The target was a HicB-like antitoxin domain-containing protein from Salinibacter, or possibly one domain of it: MSETFDEQYPNVAWWCQGQGWIELGRDEVSTSVTCVLDIEGLLWEGDDRYETVDEALSEADEFIEQWRVEHGYAPE

The starting binder was an antibody Fv, with paired heavy and light variable domains: VH: QVQLVQSGAEVKKPGASVKVSCKAFGYTSTPPYSHWVRQAPGQGLEWVGWIYYYNGNTNYAQKFQGRVTMTRDTSISTAYMELSRLRSDDTAVYYCARKSEEEPFFIIWGQGTMVTVSS VL: DIQMTQSPSSVSASVGDRVTIACRASESISSNVNWYQQRPGKAPQLLIYAASNLVSGVPSRFSGSGSGTDFTLTINSLQPEDFATYYCQQIGSFTRTFGGGTKLEIK

A model of the two together, with the target as the first chain:
């Protein structure tokens, strides 16, 4: 039985609820790209090759965690 | 209310440099980026670049590579844009812009700084 | 840098008209386009983010659509305050790019 998305990727969930959005490998030009964005635009782009979606989301979650620390929204 | 206040108008000769400042008021500290956008008289908007406050990382439009330097002083909530080797077609209003601290879907602009380059 | 080709460069229209403004990106940017309005002598204001999301307080006569490379801004039933210059901006790469702008003038 798998965890919920919010339990596995709490920082991604936090980001999408009030800060911005993410994109997963949907660009026809890119091979496999995870992007973190807000209204200012692209903030972070992950590795262009992930073996699994979990790997891609975990890296985005780590970026957002660091972003939260830098901007005073540190996770508990 | 949050404000971005820019330095005053500048008149420069070709070949000189200009440094424009953008100070944030009413913020508690931390935009993700400070963007710079310029507009020549009667012309469209041009994005110049951004600086990430926390680490000083920058990204510049290709057109300005090698001539623009963006810096910041986080202790006084101020971003800077310096443009070197000025020429007459650099005459423009230069705006700073950043995301609102309280409203993530709202962008705040400075009042603009007119830079005039003439011989 | 991703290029944004905006058309038309100007349009003359009457109050009550519908106007459509187009932007084309030089490569796919998903839905990562912002639209700005700029009134004479003022800084730009964000109208629409991520192609189709209206910023709070923007009148519903404004709408945006598109994905990939082709995007549009539509203004239904023009009002006097809508006569301004409009810009698209790609936000899907680490650099940003404005379109050339569309000046909307009263006929």
């Amino acid at each position: 039985m798998s965890e919920t998305f919010d339990e596995q990727y709490p920082n991604v969930a936090w980001w999408c609820q009030g800060q911005g959005w993410i994109e997963l490998g949907r660009d026809e030009v890119s091979t496999s790209v995870t992007c973190v964005l807000d209204i200012e635009g692209l903030l972070w782009e992950g590795d262009d090759r992930y073996e699994t979606v979990d790997e891609a989301l975990s890296e985005a979650d780590e970026f957002i965690e660091q972003w939260r620390v830098e901007h005073g929204y540190a996770p508990e | 209310q949050v404000q971005l206040v820019q330095s005053g108008a500048e008149v420069k000769k070709p070949g000189a440099s200009v440094k424009v400042s953008c100070k944030a008021f009413g913020y508690t500290s931390t935009p993700p980026y400070s963007h710079w956008v310029r507009q020549a008289p009667g012309q469209g908007l041009e994005w110049v670049g951004w600086i990430y406050y926390y680490n000083g990382n920058t990204n510049y439009a290709q057109k300005f590579q090698g001539r623009v330097t963006m810096t910041r002083d986080t202790s006084i909530s101020t971003a800077y844009m310096e443009l070197s080797r000025l020429r007459s077609d650099d005459t423009a209003v230069y705006y700073c812009a950043r995301k609102s601290e309280e409203e993530p879907f709202f962008i705040i602009w400075g009042q603009g700084t007119m830079v005039t380059v003439s011989s | 840098d991703i290029q944004m080709t905006q058309s038309p460069s100007s349009v003359s229209a009457s109050v009550g008209d519908r106007v459509t403004i187009a932007c084309r990106a030089s490569e796919s940017i998903s839905s990562n386009v912002n639209w700005y309005q700029q009134r004479p002598g003022k800084a730009p204001q964000l109208l629409i983010y991520a192609a189709s999301n209206l910023v709070s307080g923007v009148p519903s006569r404004f709408s945006g659509s598109g994905s990939g490379t082709d995007f549009t801004l539509t203004i239904n039933s023009l009002q006097p305050e809508d006569f301004a210059t409009y810009y698209c901006q790609q936000i899907g790469s680490f650099t940003r790019t404005f379109g050339g702008g569309t000046k909307l003038e009263i006929k």

All the structures and binding effects we'll discuss were computed, and it would take experiments to confirm them. Binder residues carry the prefix H: for heavy or L: for light, and target residues carry none. Numbering runs sequentially along each chain, without an antibody numbering scheme.

Let's begin with the site. At its centre lay a target loop, Asp38 to Gly41, in which hydrophobic Ile39 sat between two acids, Asp38 and Glu40. The neighbouring strands offered Trp21, Glu23 and the stretch from Leu42 to Glu45, while a helix presented Trp67, Glu70 and His71. The antibody surrounded the loop with both chains, met the strands mostly with its light chain, and reached the helix with CDR-H1 and CDR-H2. Each mutant was built on the best design so far, which we'll call the template, and compared with it.

With H:p.Lys99Pro and H:p.Phe106Asn together, predicted binding held steady. In CDR-H3, H:Lys99 had formed a salt bridge with Asp38 and a hydrogen bond to Gln19. Proline gave up both but still rested against Ile39 and Glu40, while H:Asn106 only grazed Ile39, as the phenylalanine had. Elsewhere, H:Tyr33 picked up a hydrogen bond to Asp38, the H:Arg98 backbone bonded to Glu40, and L:Asn32 lost its bond to Trp21. The gains may have offset the losses, though we can't separate the two edits.

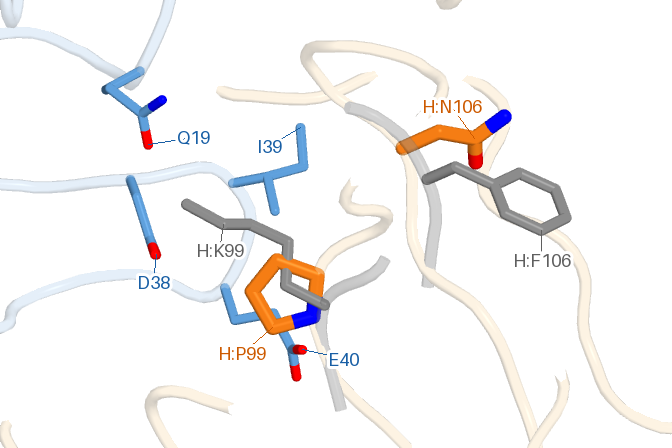
H:p.Lys99Pro and H:p.Phe106Asn are shown with old side chains in gray, new ones in orange, and target residues Gln19, Asp38, Ile39 and Glu40 in blue. These views use one predicted model apiece and draw its polar contacts as dashes; the description keeps to bonds found in a majority of the models.

The H:p.Lys99Arg mutant's engagement with the target likely remained steady. Arginine, also long and positively charged, preserved the salt bridge to Asp38 and the hydrogen bond to Gln19. It added a backbone hydrogen bond to Glu40, while the bond from L:Asn32 to Trp21 again disappeared. One basic residue seemed to do much the same job as the other, and the template stayed as it was.

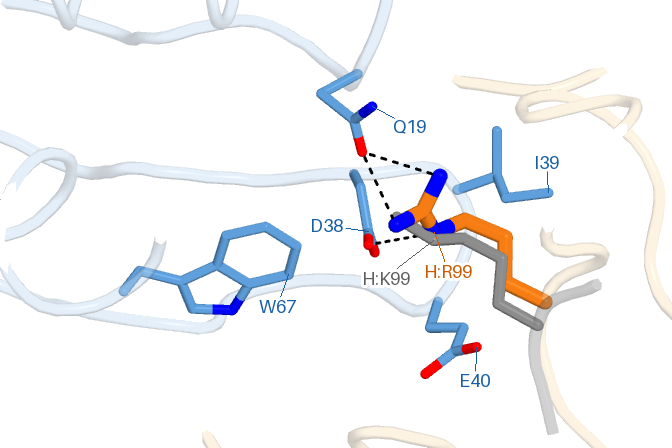
H:p.Lys99Arg is shown with target residues Gln19, Asp38, Ile39, Glu40 and Trp67.

The H:p.Phe106Leu mutant of the binder kept its predicted affinity. Both side chains made only glancing contact with Ile39 from this CDR-H3 position, and L:Asn32 once more let go of Trp21. Since a smaller hydrophobic residue served equally well, the aromatic ring was probably contributing little. The edit was not carried forward.

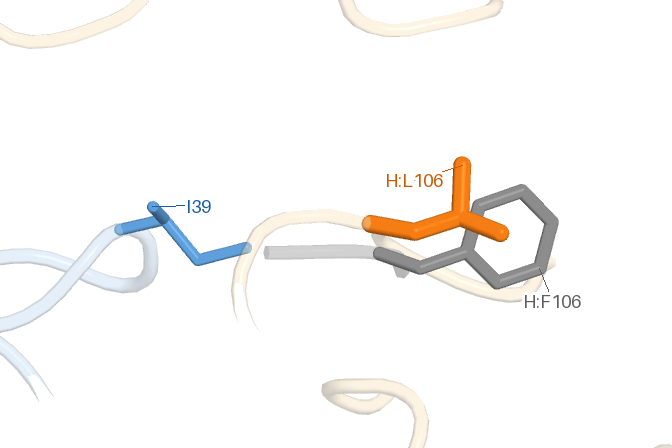
H:p.Phe106Leu is shown beside target residue Ile39.

With the template as the baseline, L:p.Ser28Tyr left computed affinity about where it was. L:Ser28, in CDR-L1, had no lasting contact with the target, and even the much larger tyrosine only brushed Arg26. This looked like a position on the rim, where extra bulk found little to rest against.

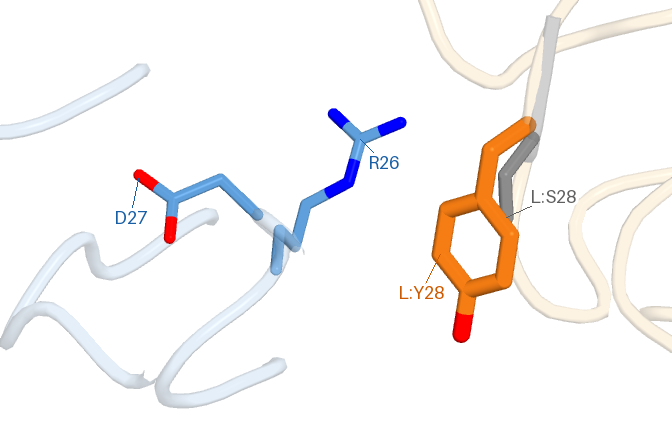
L:p.Ser28Tyr is shown with target residues Arg26 and Asp27.

Relative to the template, L:p.Ser28Thr did not appreciably alter the modelled association. Threonine kept a small hydroxyl-bearing side chain and added a methyl group, coming just within reach of Glu28. That supported the picture of a tolerant rim position, and the starting design remained our template.

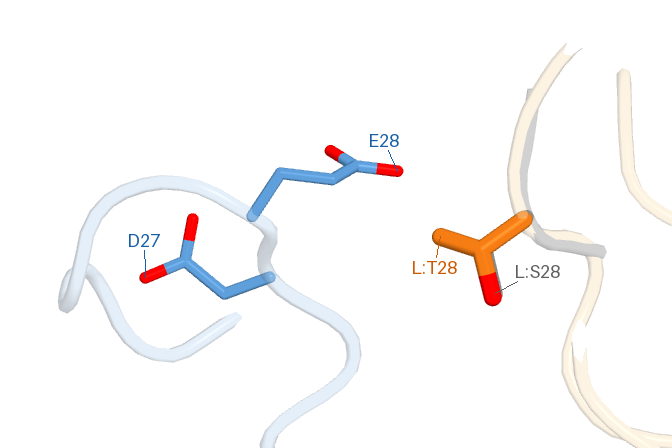
L:p.Ser28Thr is shown with target residues Asp27 and Glu28.

The short version for H:p.Phe106Arg: better predicted binding. The contacts didn't explain it, because arginine merely skimmed Ile39, just as phenylalanine, leucine and asparagine had. Of those residues, though, only arginine was charged. The site was rich in acids, so longer-range electrostatic attraction is a reasonable guess, although no new salt bridge appeared. This mutant became the template.

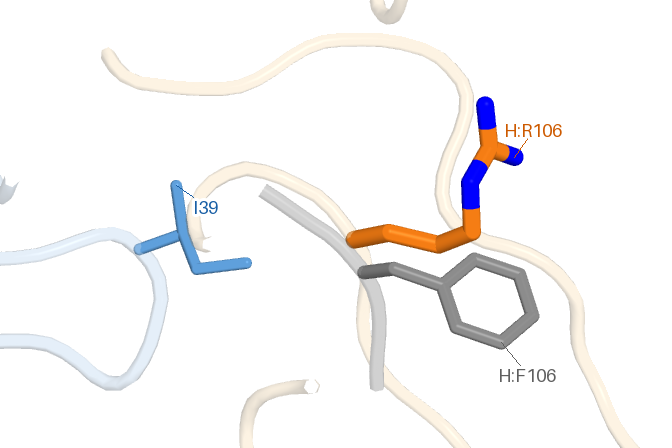
H:p.Phe106Arg is shown beside target residue Ile39.

With L:p.Asn34Trp, predicted binding weakened sharply. L:Asn34, in CDR-L1, had hydrogen-bonded to the backbone of Ile39. Tryptophan also made such a bond, and pressed against Trp21 and Ile39 besides. Around it, however, L:Ile91 lost its contact with Trp21, while H:Phe105 gained one. The likely reading is that the big indole crowded a space suited to a small amide and disturbed its neighbours. Added contacts needn't mean a better fit.

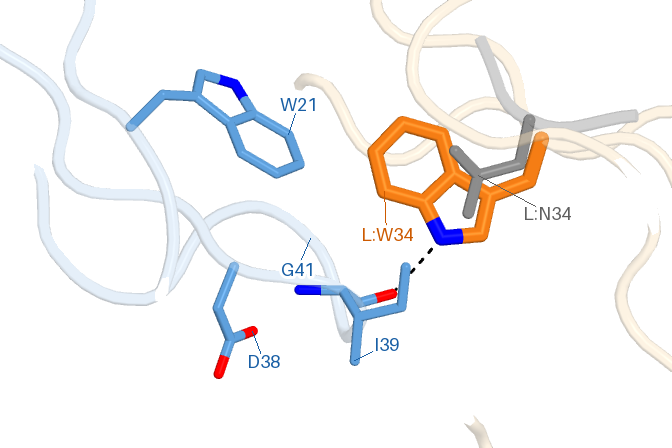
L:p.Asn34Trp is shown with target residues Trp21, Asp38, Ile39 and Gly41.

The L:p.Tyr49Arg mutant's engagement with the target was predicted to fade a great deal. Although it belonged to the framework, L:Tyr49 had lain against both Trp21 and Ile39, and arginine held on to Ile39 alone. Losing the aromatic partner for Trp21, and putting a charge beside a hydrophobic patch, probably both hurt. Even on an acidic target, the value of an arginine depended on where it went.

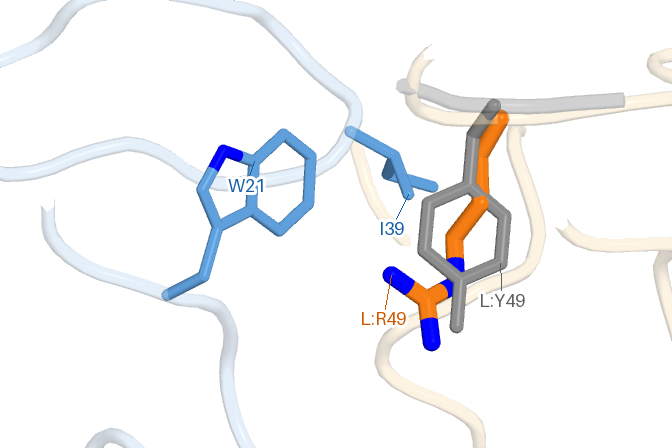
L:p.Tyr49Arg is shown with target residues Trp21 and Ile39.

The H:p.Pro32Tyr mutant of the binder kept its computed affinity. In this template, H:Pro32 of CDR-H1 sat against Trp67 and His71 on the helix. Tyrosine retained only His71, but its neighbours engaged: H:Thr30 met His71, and H:Pro31 met Glu70 and made a backbone hydrogen bond to His71. It looked like an even trade, and the template kept its proline.

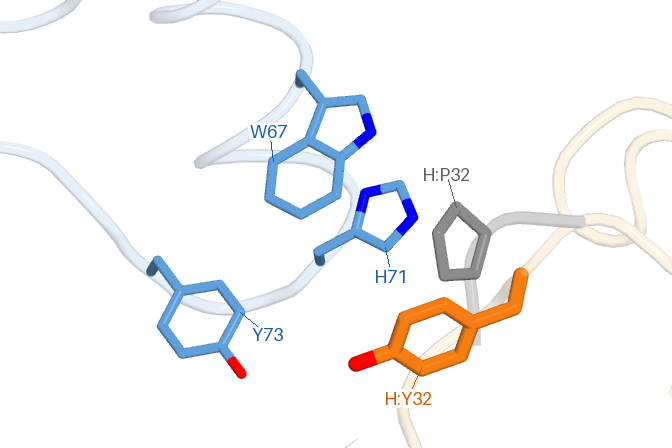
H:p.Pro32Tyr is shown with target residues Trp67, His71 and Tyr73.

With the template as the baseline, L:p.Asn34Gly lowered predicted affinity. Removing the side chain removed the hydrogen bond to the Ile39 backbone, and a new contact between L:Ile91 and Glu40 evidently didn't make up for it. Taken with the tryptophan result, this suggested that the position needed a side chain able to make the bond yet compact enough to fit. Too much bulk cost more than too little.

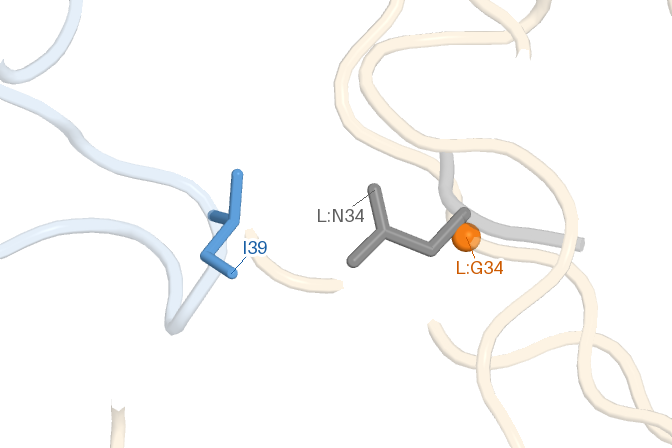
L:p.Asn34Gly is shown beside target residue Ile39.

Relative to the template, L:p.Tyr49Thr weakened the modelled association. Like arginine, threonine still touched Ile39 but no longer reached Trp21. Since this replacement was neutral, unwanted charge couldn't be the whole story here, and the shared loss pointed to the packing of the tyrosine ring against Trp21. Arginine's charge may have accounted for its steeper fall.

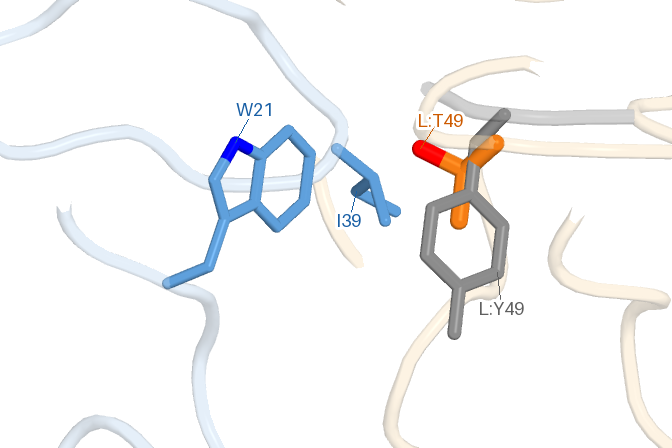
L:p.Tyr49Thr is shown with target residues Trp21 and Ile39.

The short version for H:p.Tyr53Thr together with H:p.Lys99Arg: binding was expected to improve. In CDR-H2, neither H:Tyr53 nor its replacement had a persistent target contact, and H:Arg99 simply reproduced what lysine did in this template with Gln19, Asp38, Ile39 and Glu40. The differences lay nearby. H:Thr30 settled against His71, the H:Pro31 backbone hydrogen-bonded to it, and H:Pro32 lost touch with it, while H:Ile107 gained contact with Glu40.

It's tempting to credit the threonine, since the arginine had been neutral alone. But that was on an earlier template, and the threonine was never tried by itself, so the gain belonged to the pair. Both edits went into the template.

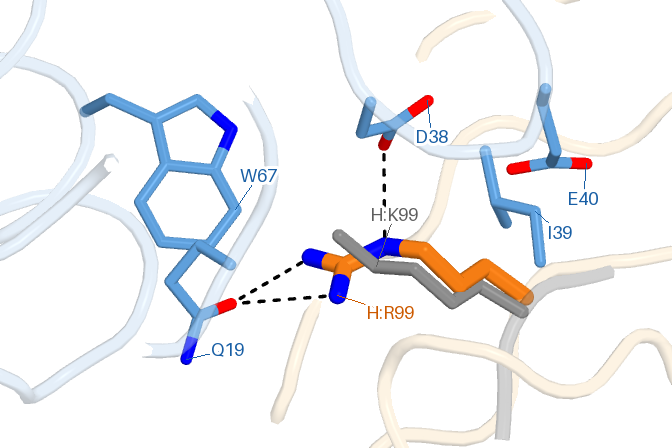
H:p.Lys99Arg is shown among target residues Gln19, Asp38, Ile39, Glu40 and Trp67.

With L:p.Phe94Arg, computed binding weakened. From CDR-L3, L:Phe94 had stretched across Leu42, Leu43, Trp44 and Glu45, whereas arginine scarcely reached Leu42 and Glu45. H:Arg99 gained a salt bridge to Glu40, but H:Ile107 and L:Ile91 both came away from that residue. This largely hydrophobic strand apparently favored a flat, nonpolar ring, and the nearby acid wasn't enough to reward a positive charge. The phenylalanine stayed.

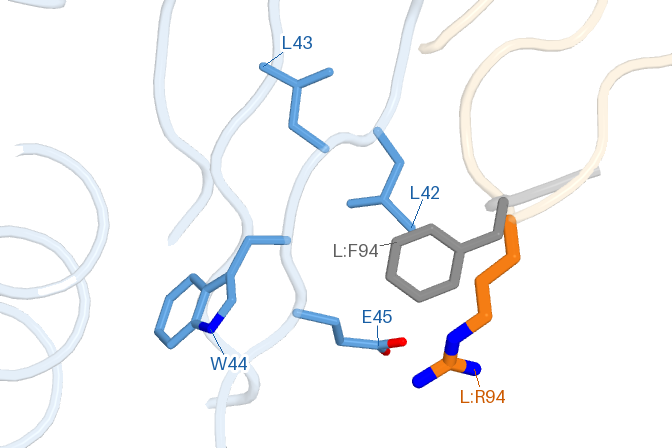
L:p.Phe94Arg is shown with target residues Leu42, Leu43, Trp44 and Glu45.

When H:p.Pro32Tyr was made on the current template, the mutant's predicted engagement with the target intensified. By now H:Pro32 had no stable contact with the target, and tyrosine made a light one with His71. That alone hardly explained the gain. One possibility is that the edit had earlier sacrificed proline's packing against Trp67, whereas now there was none to sacrifice. The same edit had fared differently in a different background, and this time it joined the template.

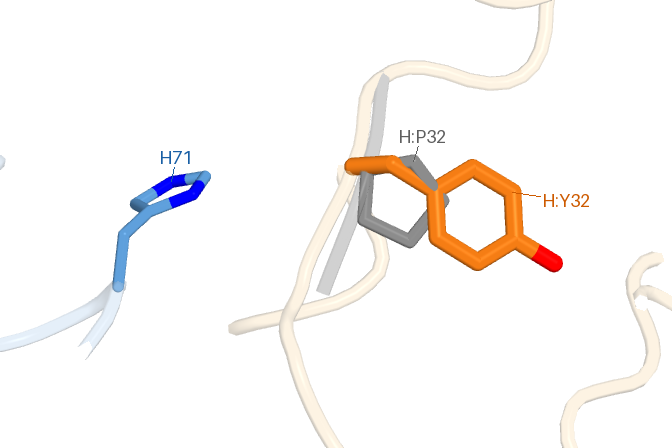
H:p.Pro32Tyr is shown beside target residue His71.

The H:p.Pro104Tyr mutant of the binder lost predicted affinity. H:Pro104, in CDR-H3, had leaned on Gln19, and tyrosine extended that contact to Gly18. Yet Glu40 lost its bond with the H:Arg99 backbone and its packing with H:Ile107, though it gained a hydrogen bond from H:His35. Proline restricts the backbone, so it may have been holding CDR-H3 in a shape that suited the central loop. The template kept it.

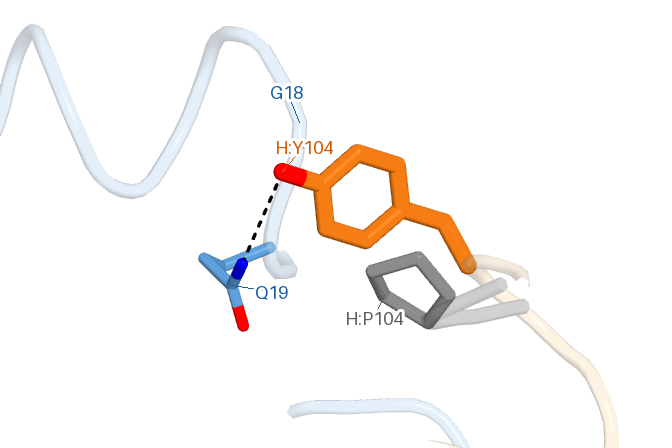
H:p.Pro104Tyr is shown with target residues Gly18 and Gln19.

With the template as the baseline, L:p.Ile91Gln lowered computed affinity. In CDR-L3, L:Ile91 had nestled against Trp21, Glu40 and Gly41, with its backbone bonded to that of Leu42. Glutamine kept most of this and even added hydrogen bonds to the backbones of Ile39 and Glu40, but it lost Trp21. A polar group must shed water to enter an interface, so the new bonds probably didn't repay the lost hydrophobic contact. The edit was left behind.

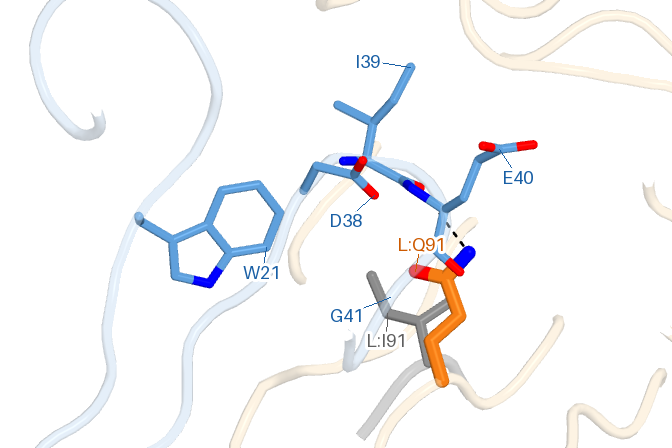
L:p.Ile91Gln is shown with target residues Trp21, Asp38, Ile39, Glu40 and Gly41.

The best design overall therefore carried H:p.Pro32Tyr, H:p.Tyr53Thr, H:p.Lys99Arg and H:p.Phe106Arg, with the light chain unchanged. It was predicted to bind far better than the start, and its interface was modelled with confidence.

Its sequence was: VH: QVQLVQSGAEVKKPGASVKVSCKAFGYTSTPYYSHWVRQAPGQGLEWVGWIYTYNGNTNYAQKFQGRVTMTRDTSISTAYMELSRLRSDDTAVYYCARRSEEEPFRIIWGQGTMVTVSS VL: DIQMTQSPSSVSASVGDRVTIACRASESISSNVNWYQQRPGKAPQLLIYAASNLVSGVPSRFSGSGSGTDFTLTINSLQPEDFATYYCQQIGSFTRTFGGGTKLEIK

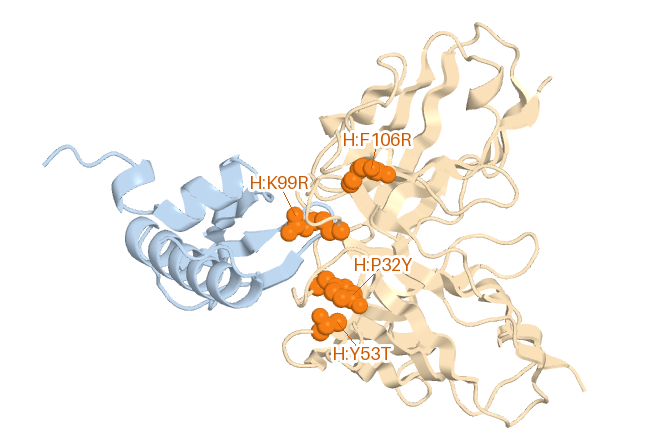
The whole final complex is shown with the target in pale blue, the binder in pale orange, and the side chains that differ from the start as orange spheres.

So what did this target want from a binder? On the light chain, the predictions favored a snug, largely hydrophobic fit: an aromatic ring at L:Tyr49 against Trp21 and Ile39, a nonpolar side chain at L:Ile91 against Trp21, and a ring at L:Phe94 across Leu42 to Glu45. Among these they favored a compact hydrogen-bonding residue, L:Asn34, for the Ile39 backbone.

On the heavy chain, they favored arginine at H:106, proline at H:104, and H:Thr53 together with H:Arg99, which paired with Asp38, although that salt bridge was never shown to be essential. In that background they also preferred tyrosine at H:32, with its neighbours H:Thr30 and H:Pro31, along with H:Tyr52 and H:Tyr54, holding the helix. The edits at L:Ser28, on the rim, made little difference.

What the predictions advised against was giving up the light chain's packing on Trp21, trading a well-seated aromatic ring for a charge, overfilling or emptying the space at L:34, or putting a bulky ring in place of H:Pro104, even when the replacement made new contacts of its own.